The target was the cell division protein ZapA from Nitrospinaceae.

Target sequence: MSQSSKIKIFGKTYTVKTPSGDIDPQELAEYVDNKMQELSTGSAKLSTLDLGVLTALNLAHELALVRQELATLKEDQESRQEEINQRVSSLVSQVKTGLA

Starting antibody Fv, numbered sequentially along each chain: VH: DVQLQESGPSLVKPSQTLSLTCSVTGDSVSSSLSSWIRKFPGNRLEYMGYVNLQGDTSYNPSLKSRISITRDTSKNQYYLDLNSVTTEDTATYYCANGPMDYWGQGTLVTVSA VL: DIVLTQSPATLSVTPGNSVSLSCRASQSVLVSLHWYQQKSHESPRLLIKYAEIRESGIPSRFRGRGRGTRFRLSINSVETEDFGMYFCQQGFRSTRTFGGGTKLEIK

All structures and effects described here are model predictions, and none was tested experimentally.

Given heavy-chain P99T and light-chain V31L, the antibody was predicted to bind about as well as the starting design, which remained the reference. In CDR-H3, threonine only grazed target E38 and T41, against which proline had rested. In CDR-L1, leucine kept valine's contact with target E62 and reached L65, while light-chain R67 lost contact with target V66. These gains and losses may have cancelled.

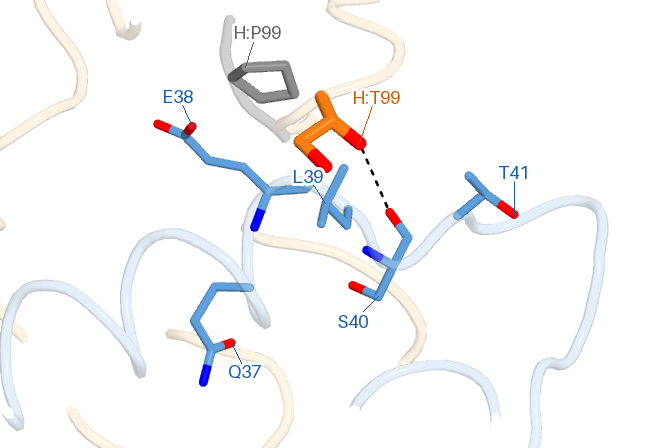
Heavy-chain P99T beside target Q37 to T41, with the old side chain gray, the new one orange and target residues blue. Only one of the repeated predictions is pictured each time, with dashes for its possible hydrogen bonds; the text goes by what most predictions agree on, which may be fewer bonds.

Heavy-chain Q54F was a predicted regression from the reference and was dropped. This CDR-H2 glutamine had lain against target F10 and G11 and hydrogen-bonded to Q37. Phenylalanine cannot form that bond, a possible cause, but the design could not be placed reliably on the target.

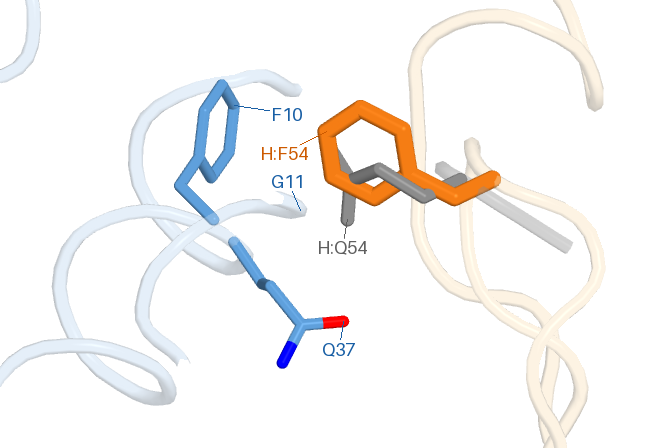
Heavy-chain Q54F with target F10, G11 and Q37.

For the heavy-chain D101Y design, predicted binding was essentially unchanged, and the reference stood. Neither aspartate nor tyrosine at this CDR-H3 position touched the target consistently, which probably explains the tolerance. A new contact between light-chain S94 and target E30 brought no evident benefit.

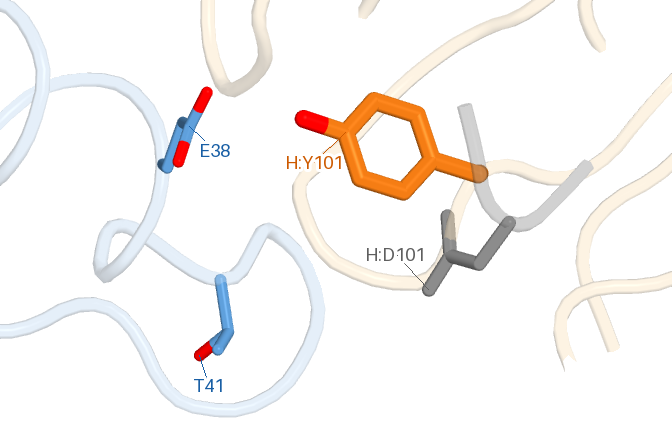
Heavy-chain D101Y with target E38 and T41.

Light-chain V31P disfavored binding in the model and was not kept. Valine had rested against target E62, whereas the proline design had no dependable binding geometry. Proline restricts the backbone and removes an amide hydrogen, so it may have distorted CDR-L1.

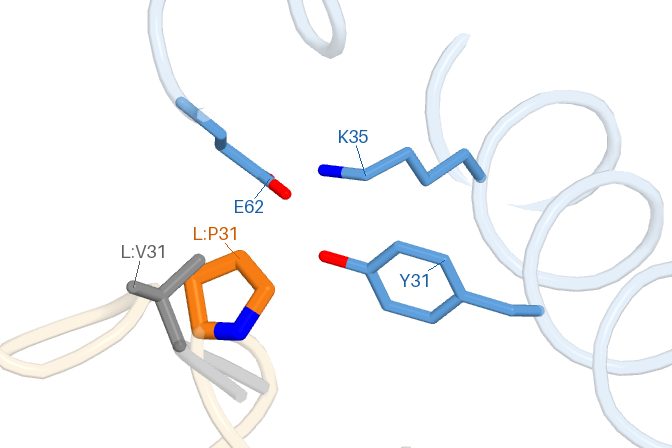
Light-chain V31P laid onto the earlier design's pose, with target Y31, K35 and E62.

With heavy-chain D27G and light-chain V31F, the antibody was expected to bind better, and this design became the reference. Phenylalanine extended valine's contact with target E62 to L65 and V66, a nonpolar helical surface suited to a large ring. In CDR-H1, glycine gave up aspartate's hydrogen bond to the target G42 backbone and only brushed G42 and S43. However, heavy-chain S28 formed a backbone-to-backbone hydrogen bond with target G42, and heavy-chain V2 settled against the same residue. Either replacement, or both, could have produced the gain.

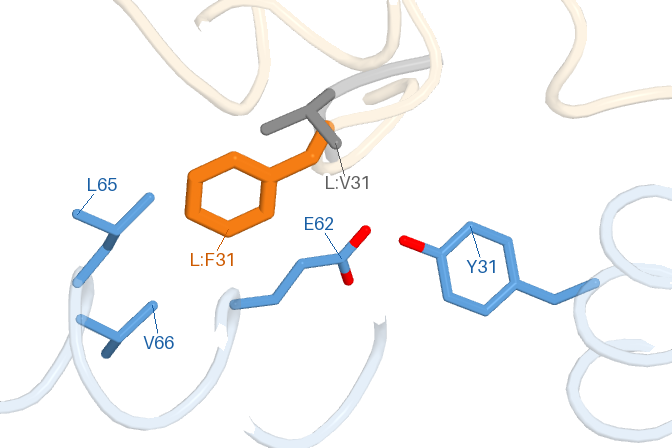
Light-chain V31F with target Y31, E62, L65 and V66.

Heavy-chain L33I with G98L represented a step down in predicted binding and was discarded. In CDR-H1, isoleucine pressed against target Q37, where leucine had only skimmed Q37 and E38. In CDR-H3, glycine's faint contacts with target E38 and S40 gave way to a leucine with no stable partner. Heavy-chain V2 and S28 lost their hold on target G42, and heavy-chain L53 left target S40. Altered shape or added bulk may have displaced the antibody from this target loop.

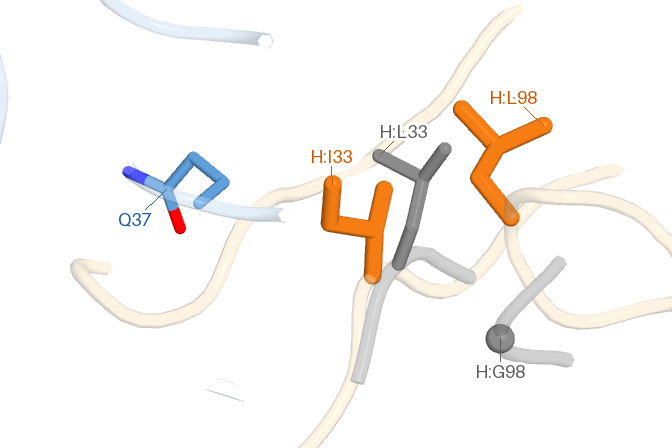
Heavy-chain L33I and G98L near target Q37, with the old antibody laid onto the new pose.

For heavy-chain N97L with light-chain S94R, the modelled interface bound about as before, so neither was kept. In CDR-L3, arginine preserved the backbone hydrogen bond to target E30 and exchanged serine's side-chain bond for packing and a salt bridge. In CDR-H3, leucine lost asparagine's marginal contact with target G42. Heavy-chain S31 and S32 gained hydrogen bonds to target S40 and G42, respectively. The added polar contacts may have done little more than replace interactions with water.

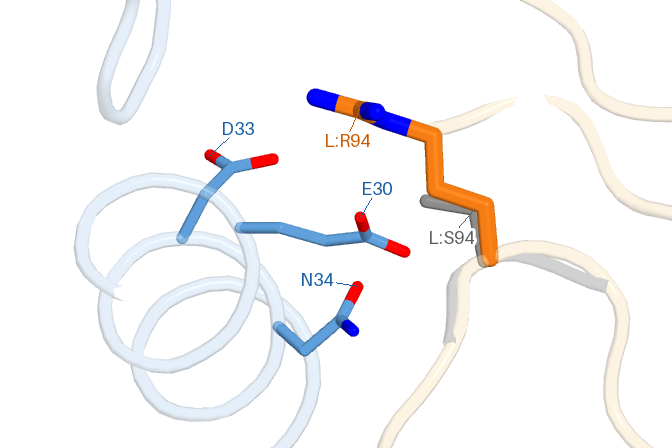
Light-chain S94R with target E30, D33 and N34.

Heavy-chain P99I with light-chain R93H and S94H favored predicted binding, and all three entered the reference. Isoleucine lay against target E38, as proline had. Light-chain H93 gave up arginine's salt bridges to target E27 and E30 and only grazed E30 and N34, while light-chain H94 kept the backbone hydrogen bond to target E30 but not serine's side-chain bond. Elsewhere, heavy-chain S31 bonded through its backbone to target S40, and light-chain Y50 reached target L39. A closer fit around these residues may have helped, but no single replacement could be credited.

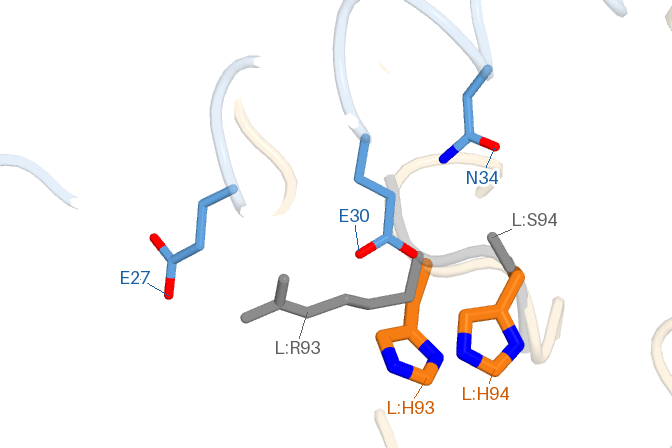
Light-chain R93H and S94H with target E27, E30 and N34.

Given light-chain E52T alone, the antibody was predicted to bind better, and the replacement was carried forward. In CDR-L2, glutamate had scarcely reached target L65, whereas threonine sat against it. Its short, methyl-bearing side chain probably suited the leucine better. Removing a negative charge near a helix carrying target E62 and E69 may also have helped.

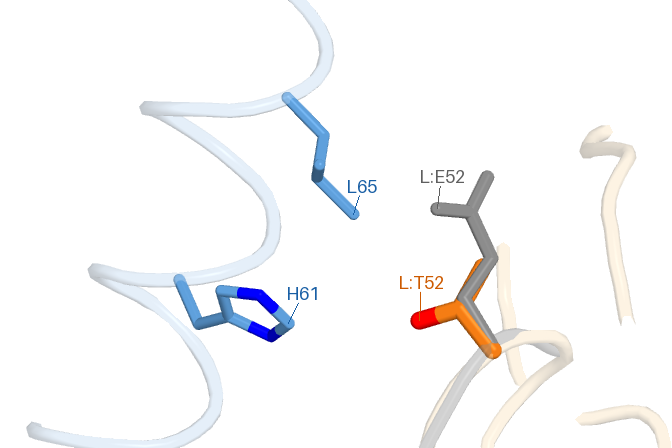
Light-chain E52T with target H61 and L65.

Light-chain L30E with I53T amounted to no clear predicted change from the reference, which was retained. In CDR-L1, glutamate lay against target Y31 as leucine had, perhaps using the nonpolar part of its side chain. In CDR-L2, the smaller threonine kept only a trace of isoleucine's contact with target H61, with no evident net cost.

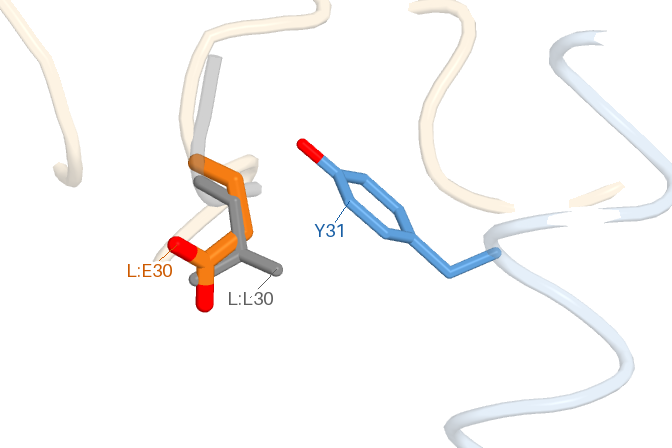
Light-chain L30E with target Y31.

For the design with light-chain L30I, F31M and I53Y, predicted binding was far worse, and the set was dropped. Isoleucine maintained the contact with target Y31, and tyrosine added a hydrogen bond to the existing contact with target H61. Methionine reached target E62 and L65 but, unlike phenylalanine, missed V66, and light-chain F92 lost target E27. Reduced nonpolar coverage or crowding by tyrosine may have contributed, although these modest contact changes did not explain so large a decline.

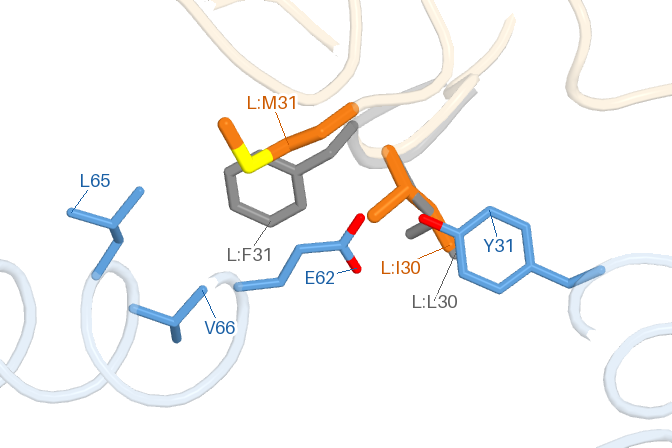
Light-chain F31M and L30I with target Y31, E62, L65 and V66.

Heavy-chain S32A had a neutral influence on predicted binding and was not adopted. Serine in CDR-H1 had rested on target T41, whereas alanine only brushed S40, T41 and G42. Light-chain F92 again lost target E27, suggesting that neither this contact nor the serine hydroxyl was essential.

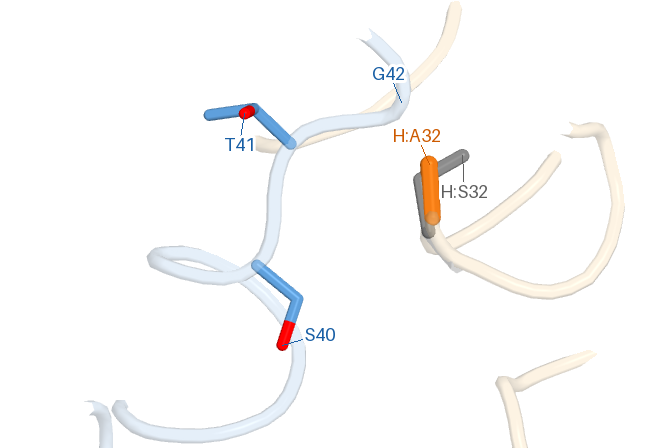
Heavy-chain S32A with target S40, T41 and G42.

With heavy-chain S28R and light-chain G91K, the antibody was expected to bind far worse, so the reference stood. In CDR-L3, lysine kept glycine's backbone hydrogen bond to target N34 and added a salt bridge to E38. However, the antibody shifted on the target. Heavy-chain R28 lost serine's backbone bond to target G42 and found no lasting partner, while heavy-chain V2 and S32 came away from the target T41 to S43 loop. One or both long side chains may have been too large for the original fit.

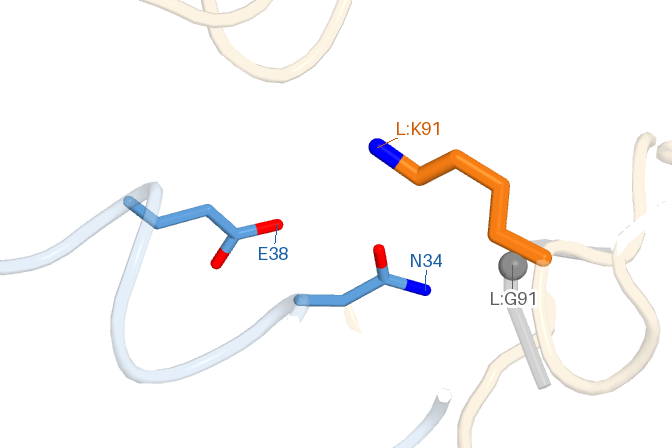
Light-chain G91K with target N34 and E38, with the old antibody laid onto the new pose.

Heavy-chain S28T and L53I with light-chain H93R were level with the reference in predicted binding and were not kept. Threonine preserved the backbone bond to target G42. In CDR-H2, isoleucine retained leucine's contact with target F10 and backbone bond to Q37, but lost S40. Arginine restored the salt bridges to target E27 and E30. Light-chain H94 gained packing with target E30 and a hydrogen bond to D33, and heavy-chain Q54 bonded to the target F10 backbone, while heavy-chain S32 left target T41. The extra polar contacts yielded no net advantage.

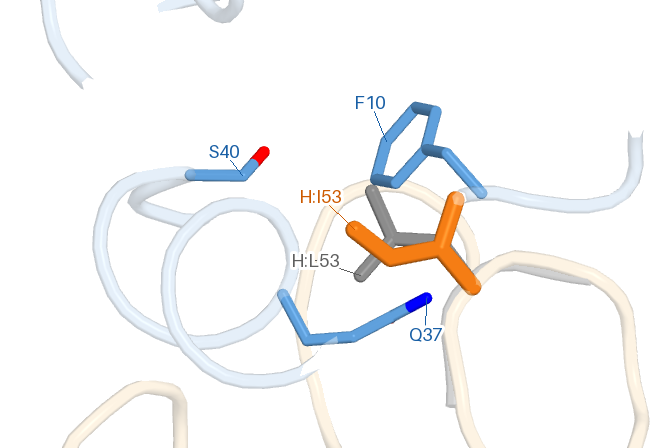
Heavy-chain L53I with target F10, Q37 and S40.

For heavy-chain S28T and N52F with light-chain R96S, computed binding was far worse, and the design was discarded. Its placement was too uncertain to assign contacts. In the reference, heavy-chain S28 bonded to target G42, heavy-chain N52 in CDR-H2 lay against target Q37, and light-chain R96 in CDR-L3 formed a salt bridge with target E38. Since S28T had been tolerated in the preceding design, the bulky ring or the removal of arginine was the likelier cause.

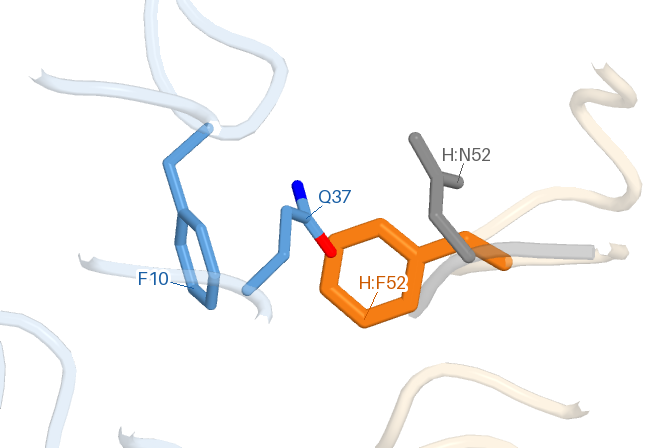
Heavy-chain N52F laid onto the earlier design's pose, with target F10 and Q37.

Heavy-chain S32A with light-chain H93R neither favored nor disfavored predicted binding, and the reference was unchanged. Alanine again loosened the contact with target T41. Arginine turned histidine's faint contacts into salt bridges with target E27 and E30, and light-chain H94 gained contacts with target E30 and D33. Because S32A alone had been neutral, these salt bridges appeared to add little.

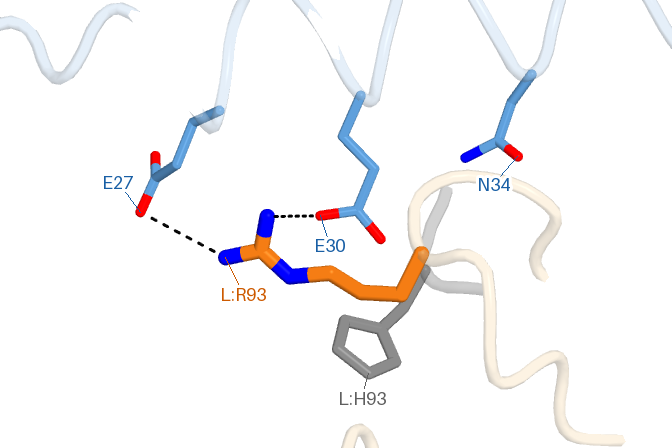
Light-chain H93R with target E27, E30 and N34.

Given heavy-chain D56E and I99L, the antibody was predicted to bind much as before, and neither was adopted. In CDR-H2, glutamate preserved aspartate's salt bridge to target K8, and leucine took over isoleucine's contact with target E38. Light-chain H34 lost its hydrogen bond to target E38, and light-chain F92 left target E27. Conserved charge and nonpolar character probably explained the tolerance.

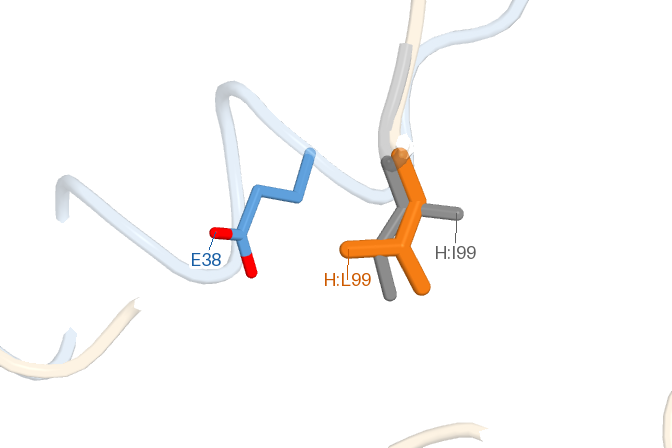
Heavy-chain I99L with target E38.

The best design carried heavy-chain D27G and P99I and light-chain V31F, E52T, R93H and S94H. It was predicted to bind far better than the starting antibody, with moderate confidence in its modelled interface.

Final sequence: VH: DVQLQESGPSLVKPSQTLSLTCSVTGGSVSSSLSSWIRKFPGNRLEYMGYVNLQGDTSYNPSLKSRISITRDTSKNQYYLDLNSVTTEDTATYYCANGIMDYWGQGTLVTVSA VL: DIVLTQSPATLSVTPGNSVSLSCRASQSVLFSLHWYQQKSHESPRLLIKYATIRESGIPSRFRGRGRGTRFRLSINSVETEDFGMYFCQQGFHHTRTFGGGTKLEIK

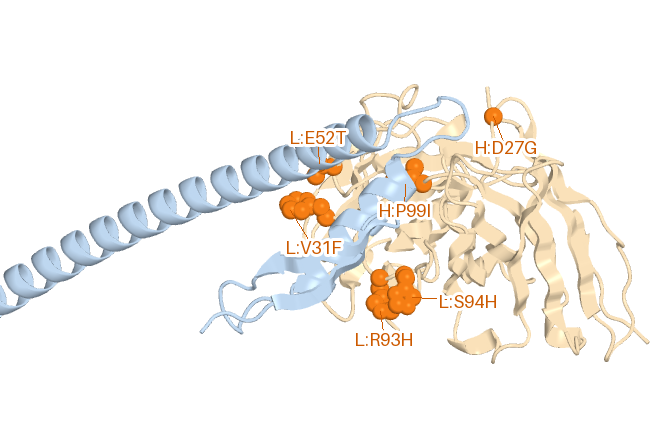
The whole final complex, with the target pale blue, the antibody pale orange and side chains that differ from the start shown as orange spheres.

Overall, the predictions favored covering the target helix around L65 and V66, with phenylalanine at light-chain 31 and a small, uncharged threonine at light-chain 52. Only the latter's benefit was isolated. On the heavy chain, they favored small residues at 27 and 28, with the backbone bonded to target G42, and glutamine at 54 beside target F10 and Q37. The best design also held target K8 with an acidic residue at heavy-chain 56, target N34 with the backbones of light-chain G91 and F92, and target Y31 with light-chain L30 and F92. Target E38 was met by a nonpolar residue at heavy-chain 99 and by light-chain H34, Y50 and R96.

Additional salt bridges to target E27 and E30 offered no predicted advantage. The predictions argued against proline at light-chain 31 and phenylalanine at heavy-chain 54. Less directly, since these replacements came only in combinations, they argued against bulky residues at heavy-chain 28, 52 and 98 or light-chain 53 and 91, and against removing light-chain F31 or R96.